Sequence edits in a minibinder for CidR

The target is CidR, a LysR family regulatory protein from Eubacteriales, possibly just one domain of it.

Target sequence: MNDKLDLGVVVEPFHNPKLELKTVFRSEAVLAVSKDHRFADRKEIDFAALKEEPMLAVSKDYMYYDQVILYCQKAGFTPNIVFHSSQWDILLEMAAENQGVTIIGKPLVEKMYSERLNCIHLKNPEFPWGLGVIYKKGRPLTVPMKCFLALCGEDL

Starting binder: MSKIEKLMEELAKEFKEKGYAYIDFSGKTPEEVVKIFAKFVALFYPLDEKEKIEILEKKIKILKQ

Co-folded model of the target and the binder:
């Protein structure tokens, strides 16, 4: 870990008692599916409907992986994960080719794959997702750091 | 490719690979911070980068005073 770095950027939810957290934005995680998938025309689905779906997931080393597993367990199942990658664009490409479904931040799909993937709202439970900035508590803030943190309070 | 554009490519790659990234603001002016912020958010949120940068640059000018 490089202690000389000014700010870290993380996916929310994120918790660490030694760090300050400033939210950049909040959104939701959605189910991303191919336009050819059986769920493609759904606006929303229950989380439990994913029980039998072949799921594409981030690598187990990511905190986001643990969050995906937790939410599936809240809905009463363990997901059928058929592929892991550390590269989210690979997951999105495979989903676009109808090789499985993936749970990912809604803005990422809308930004990169809106023409090839449908975003489906998940409920029971809903899955919050966002972008946050972290830094050590009590750290003296430089002018650039203060500037960046002030921008985090602005509407997008 | 500008230094900021190269920085943004490296940050985006790191964030996509790890789910987090660190930003080093050493030697950055407030105007550079605005560009970094807007370009970084635009990786994850559909926004008009040019319009947002112009708005934020005006606000940063006030903070420099």
């Amino acid at each position: 870990m490089n202690d000389k770095l000014d700010l870290g950027v993380v996916v929310e939810p994120f918790h660490n008692p030694k760090l300050e957290l400033k939210t950049v934005f909040r959104s939701e995680a959605v189910l991303a599916v191919s336009k050819d998938h059986r769920f493609a025309d759904r606006k929303e689905i229950d989380f439990a409907a994913l029980k039998e779906e072949p799921m594409l997931a981030v690598s187990k080393d990511y905190m986001y992986y643990d969050q995906v597993i937790l939410y599936c367990q809240k809905a009463g199942f363990t997901p059928n994960i058929v592929f892991h990658s550390s590269q989210w664009d690979i997951l999105l490409e495979m989903a676009a080719e109808n090789q499985g479904v993936t749970i990912i931040g809604k803005p990422l799909v809308e930004k990169m794959y809106s023409e090839r993937l449908n975003c489906i709202h998940l409920k029971n439970p809903e899955f919050p997702w966002g972008l946050g900035v972290i830094y050590k508590k009590g750290r003296p803030l430089t002018v650039p750091m203060k500037c960046f943190l002030a921008l985090c309070g602005e509407d997008l | 490719m500008s230094k900021i554009e190269k920085l943004m490519e490296e940050l985006a790659k790191e964030f996509k690979e790890k789910g987090y990234a660190y930003i080093d603001f050493s030697g950055k002016t407030p105007e550079e911070v605005v560009k970094i912020f807007a370009k970084f958010v635009a990786l994850f949120y559909p926004l008009d980068e040019k319009e947002k940068i112009e708005i934020l640059e005006k606000k940063i000018k006030i903070l420099k005073q």

All structures and outcomes here come from computer predictions rather than measurements.

True or false: compared with the starting binder, the first parent, F15E + K18M changes predicted binding very little.

Result: False; it deteriorates sharply. In the parent's first helix, Phe15 rests against the target's Val9, Val10 and Val11, while Lys18 grazes its Tyr62. The mutant cannot be placed reliably. A charge against those valines is the likely problem, though the edits are not separated.

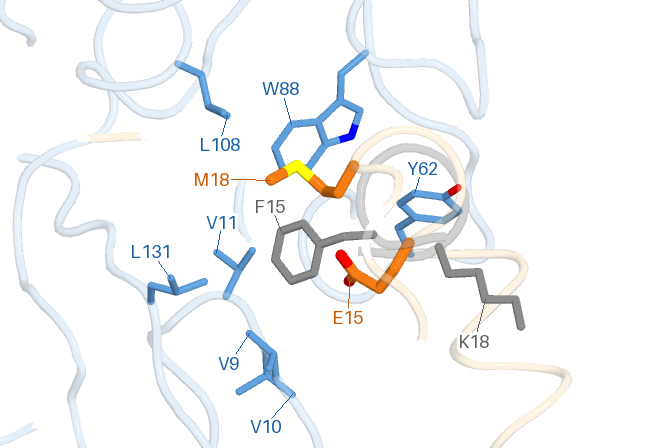
F15E + K18M near the target's Val9 to Val11 and Tyr62, with old side chains gray, new ones orange and target residues blue. Each close-up shows one of several predicted models, with close polar atoms joined by dashes; the discussion ignores those that don't recur across predictions.

Is predicted binding worse or better with P46Q?

Result: Worse. Pro46, in the loop after the second helix, leans on the target's Pro107. With glutamine, no dependable pose emerges, perhaps because a flexible, polar residue replaces a rigid, nonpolar one.

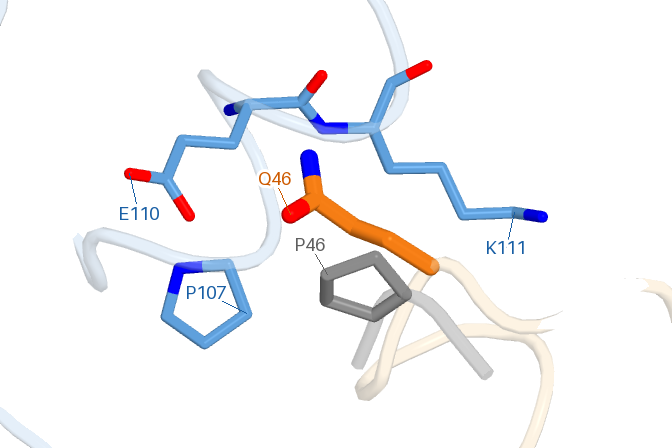
P46Q near the target's Pro107, Glu110 and Lys111.

Determine whether predicted binding rises after Y20E.

Result: Yes, it rises, and this mutant becomes the parent. Both residues at this strand position only brush the target's Val9 and Val10, so the benefit may be indirect. The binder's Lys16 and Gly19 gain backbone hydrogen bonds to the target's Met63 and Val11, and its Asp24 no longer sits near the like-charged target Asp6.

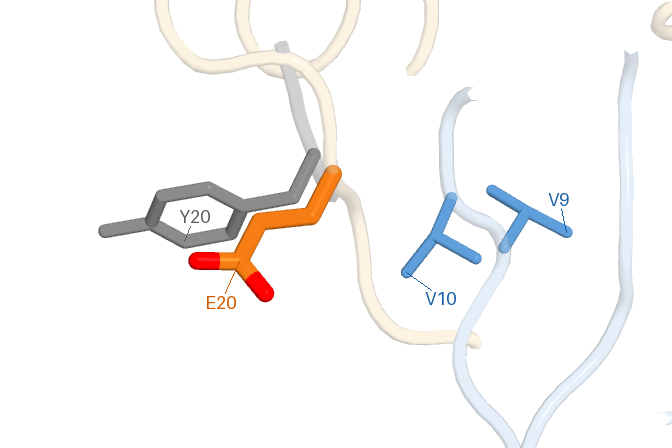
Y20E beside the target's Val9 and Val10.

How does E20W + F25P affect predicted recognition of the target?

Result: Recognition suffers. Trp20 gains contact with the target's Val10, but in the loop after the binder's strand, Pro25 keeps only the target's Pro144 and Met145, losing the Leu7 and Phe148 that phenylalanine reached. That less completely filled hydrophobic patch may explain the drop.

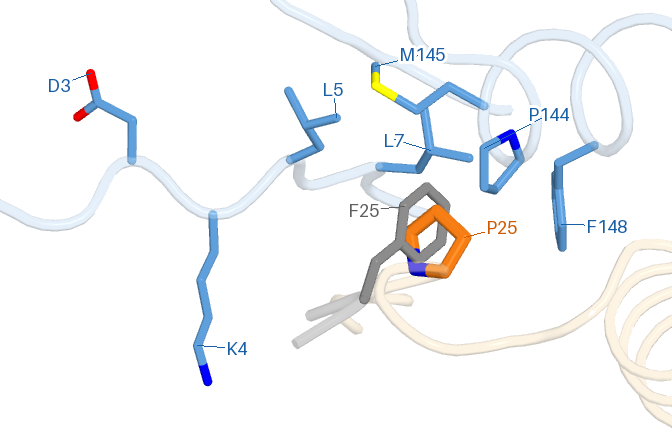
F25P near the target's Leu7, Pro144, Met145 and Phe148.

True or false: compared with the parent, V33I changes predicted binding very little.

Result: False; it deteriorates greatly. Val33, in the second helix, sits against the target's Phe148. One extra carbon leaves the binder without a credible placement, suggesting that there is no spare room here.

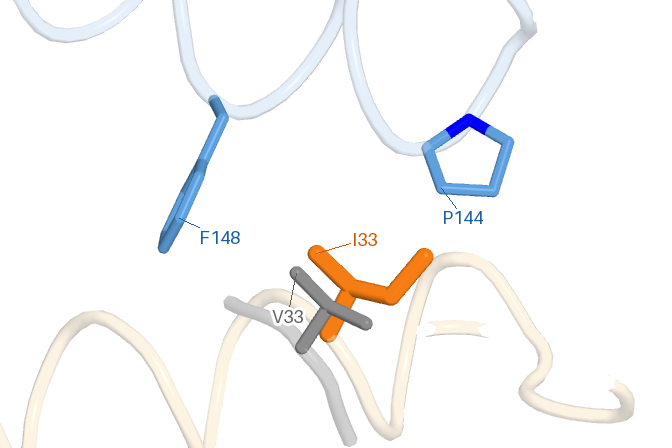
V33I beside the target's Pro144 and Phe148.

Is predicted binding worse or better with E20I + P46V?

Result: Worse. Ile20 picks up the target's Val10 and Ile134. However, Pro46 contacts the target's Pro107, Leu108, Lys111 and Met112, with a backbone hydrogen bond to Lys111, whereas Val46 retains only Leu108. The binder's Asp24 also approaches the target's Asp6 again. Either edit could be responsible.

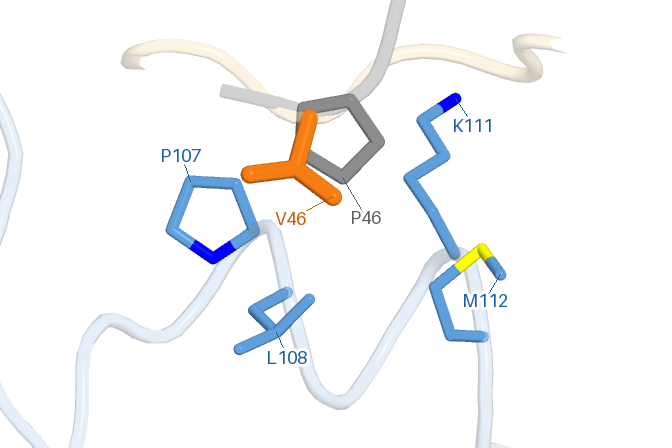
P46V near the target's Pro107, Leu108, Lys111 and Met112.

Determine whether predicted binding rises after F25L + I55L.

Result: Yes, it rises, and both edits are carried forward. Leu25 keeps phenylalanine's contacts with the target's Leu7, Pro144, Met145 and Phe148, and adds a backbone hydrogen bond to its Asp6. Position 55, in the third helix, makes no consistent contact either way. Leucine may fit the patch more easily, but neither edit is tested alone.

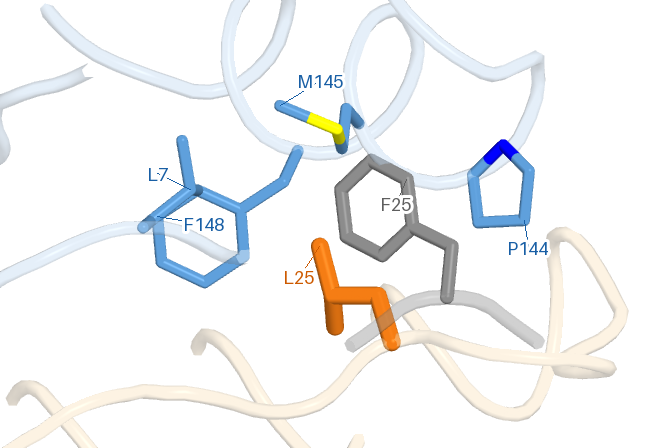
F25L among the target's Leu7, Pro144, Met145 and Phe148.

Can you explain the effect of V33I + F40R on predicted recognition?

Result: Recognition suffers badly. In the parent's second helix, Val33 meets the target's Pro144, Cys147 and Phe148, and Phe40 covers its Val9, Val24 and Leu131. The mutant has no trustworthy pose. V33I was damaging alone, so the cost of putting arginine on this hydrophobic surface, though plausible, remains unknown.

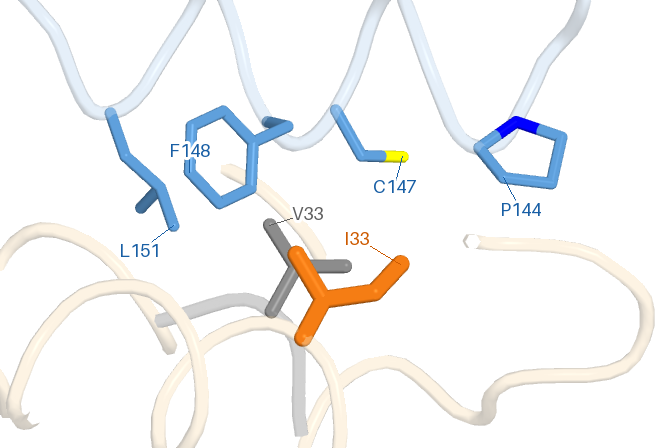
V33I near the target's Pro144, Cys147, Phe148 and Leu151.

True or false: compared with the parent, K39L + Y45L changes predicted binding very little.

Result: False; it improves, giving a new parent. Both edits lie in the second helix, where position 39 makes no lasting contact before or after. Tyr45 touches the target's Phe25, Pro107 and Leu156, and Leu45 only the last. The binder shifts, bringing its Ile36 onto the target's Phe148 and its Phe37 onto the target's Leu156. This reseating may outweigh the lost contacts.

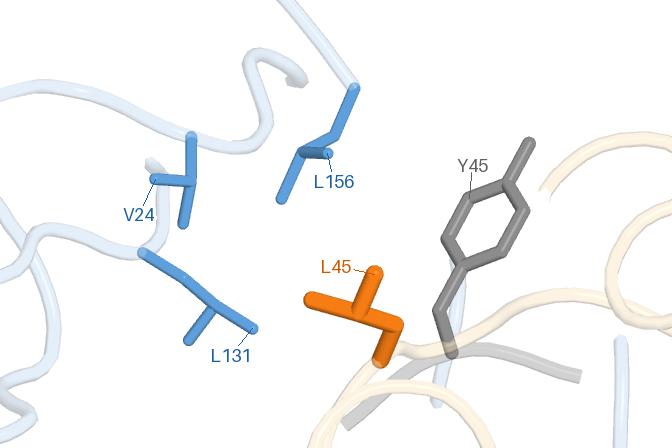
Y45L near the target's Val24, Leu131 and Leu156.

Is predicted binding worse or better with V34A?

Result: Neither; it is about the same, and the parent stays. Valine and alanine both just skim the target's Leu151, so this second-helix side chain seems to contribute little.

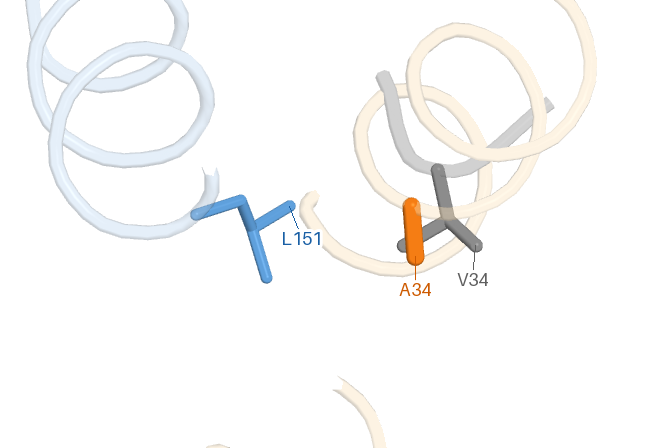
V34A beside the target's Leu151.

Determine whether predicted binding rises after Y22W.

Result: No, it stays roughly flat, and tyrosine is kept. On the binder's strand, Tyr22 lies over the target's Met1, Leu5 and Gly8. Tryptophan gives up Met1 but adds Asp6, Leu7 and Ile134. Either flat ring apparently serves.

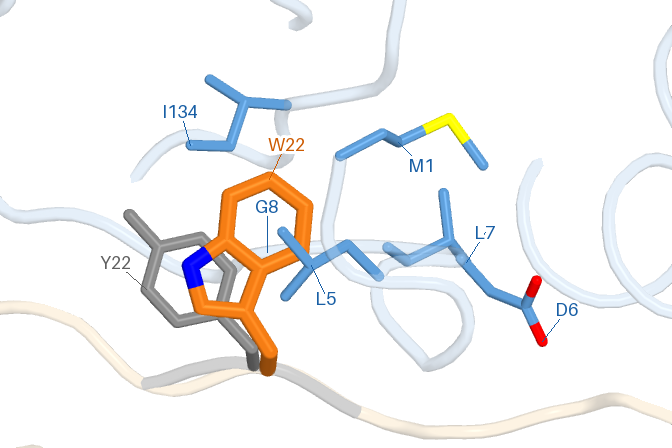
Y22W near the target's Met1, Leu5 to Gly8 and Ile134.

What does G19Y + P46L do to predicted recognition?

Result: Recognition suffers. In the loop before the binder's strand, Tyr19 reaches the target's Tyr62, Tyr64 and Trp88 but loses glycine's backbone hydrogen bond to Val11. Leu46 trades the target's Phe25, Pro107 and Trp129 for Lys111 and Met112. The turn may need glycine's flexibility, although either edit could be at fault.

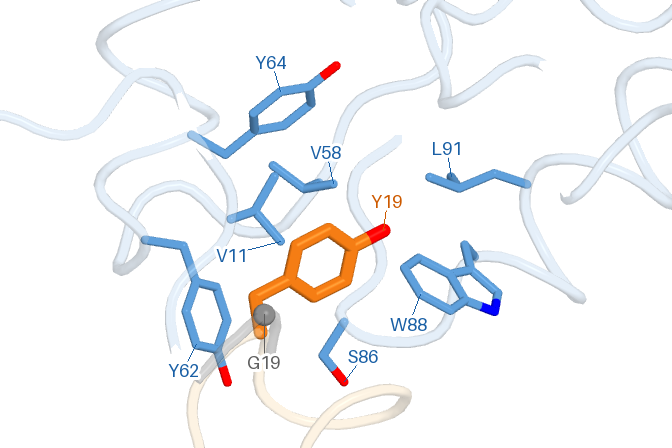
G19Y near the target's Val11, Tyr62, Tyr64 and Trp88.

True or false: compared with the parent, E20F + L25Y changes predicted binding very little.

Result: False; it deteriorates markedly. Phe20 settles against the target's Val10 and Ile134. Tyr25 keeps most of leucine's contacts but loses the target's Met145, and the binder's Tyr22 leaves the target's Gly8. Tyrosine's hydroxyl may suit the nonpolar patch poorly, but these small changes do not explain so large a fall.

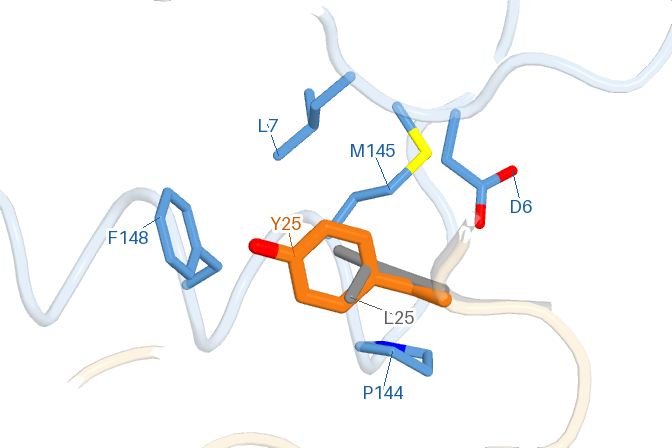
L25Y among the target's Asp6, Leu7, Pro144, Met145 and Phe148.

Is predicted binding worse or better with P46M?

Result: Better, and this mutant becomes the parent. Met46 exchanges proline's contacts with the target's Phe25, Pro107 and Trp129 for Leu108, while the binder's Ile23 gains the target's Leu7 and Phe148. Val46 also touched Leu108 in a poorer mutant, so methionine's long, flexible, nonpolar chain may help by letting the binder settle differently.

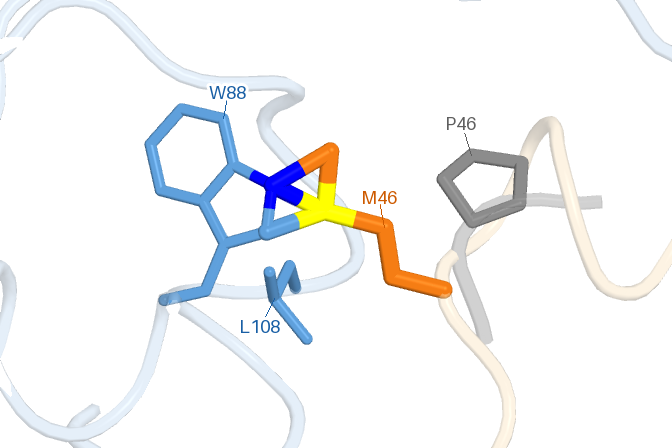
P46M near the target's Trp88 and Leu108.

Determine whether predicted binding rises after K28F.

Result: No, it falls. The binder's loop residue Lys28 lightly touches the target's Pro144, and phenylalanine finds no regular partner. The contacts offer little explanation, though an exposed position generally suits lysine better.

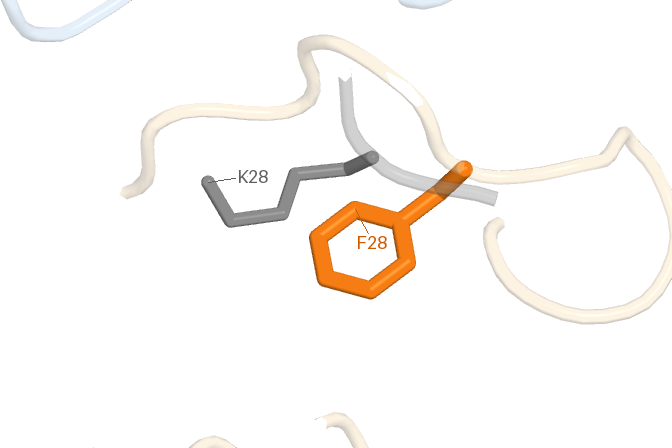
K28F, with no target residue close enough to be drawn.

How does Y22I + L55S affect predicted recognition?

Result: Recognition suffers severely. Tyr22 covers the target's Met1, Leu5, Gly8 and Ile134, whereas Ile22 merely grazes Lys4, Leu7 and Gly8. Backbone hydrogen bonds from the binder's Gly19 and Ile23 to the target's Val11 and Asp6 disappear, and Ser55 loses leucine's faint contact with the target's Leu156. Losing the ring probably loosens the strand, though serine may also weaken the third helix.

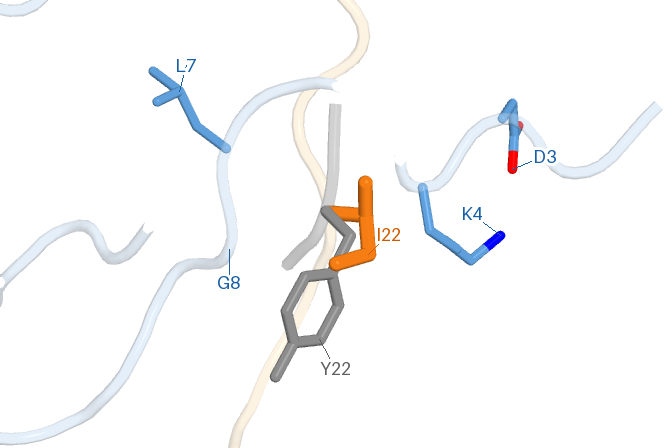
Y22I near the target's Asp3, Lys4, Leu7 and Gly8.

The best design carries Y20E + F25L + K39L + Y45L + P46M + I55L and is predicted to bind far better than the starting binder.

Final binder: MSKIEKLMEELAKEFKEKGEAYIDLSGKTPEEVVKIFALFVALFLMLDEKEKIELLEKKIKILKQ

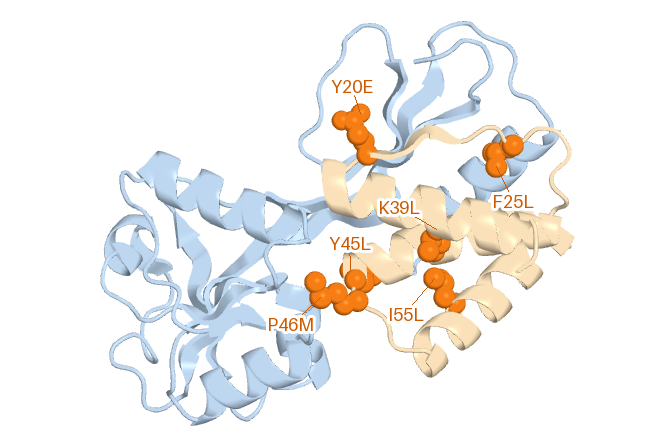
The final complex, with the target pale blue, the binder pale orange and side chains that differ from the start as orange spheres.

The predictions favor a binder whose strand pairs with the target's backbone from Asp6 to Val11, flanked by nonpolar side chains. On the binder, they favor Phe15 over the target's valines, an aromatic ring at 22, and leucine at 25 against the target's Leu7, Pro144, Met145 and Phe148. The second helix supplies a compact Val33 beside the target's Phe148, then Phe37, Phe40, Phe44 and Leu45 across the hydrophobic face, followed by Met46 on the target's Leu108. At the rim, the binder's Glu51 forms a salt bridge with the target's Lys111, though no mutant tests it.

The clearest edits to avoid are isoleucine at 33, glutamine at 46 and phenylalanine at 28. With less certainty, because the edits came in pairs, the predictions also disfavor charges at 15 and 40, replacing Gly19, bulky hydrophobic residues in place of Glu20, losing the ring at 22, and proline or tyrosine at 25.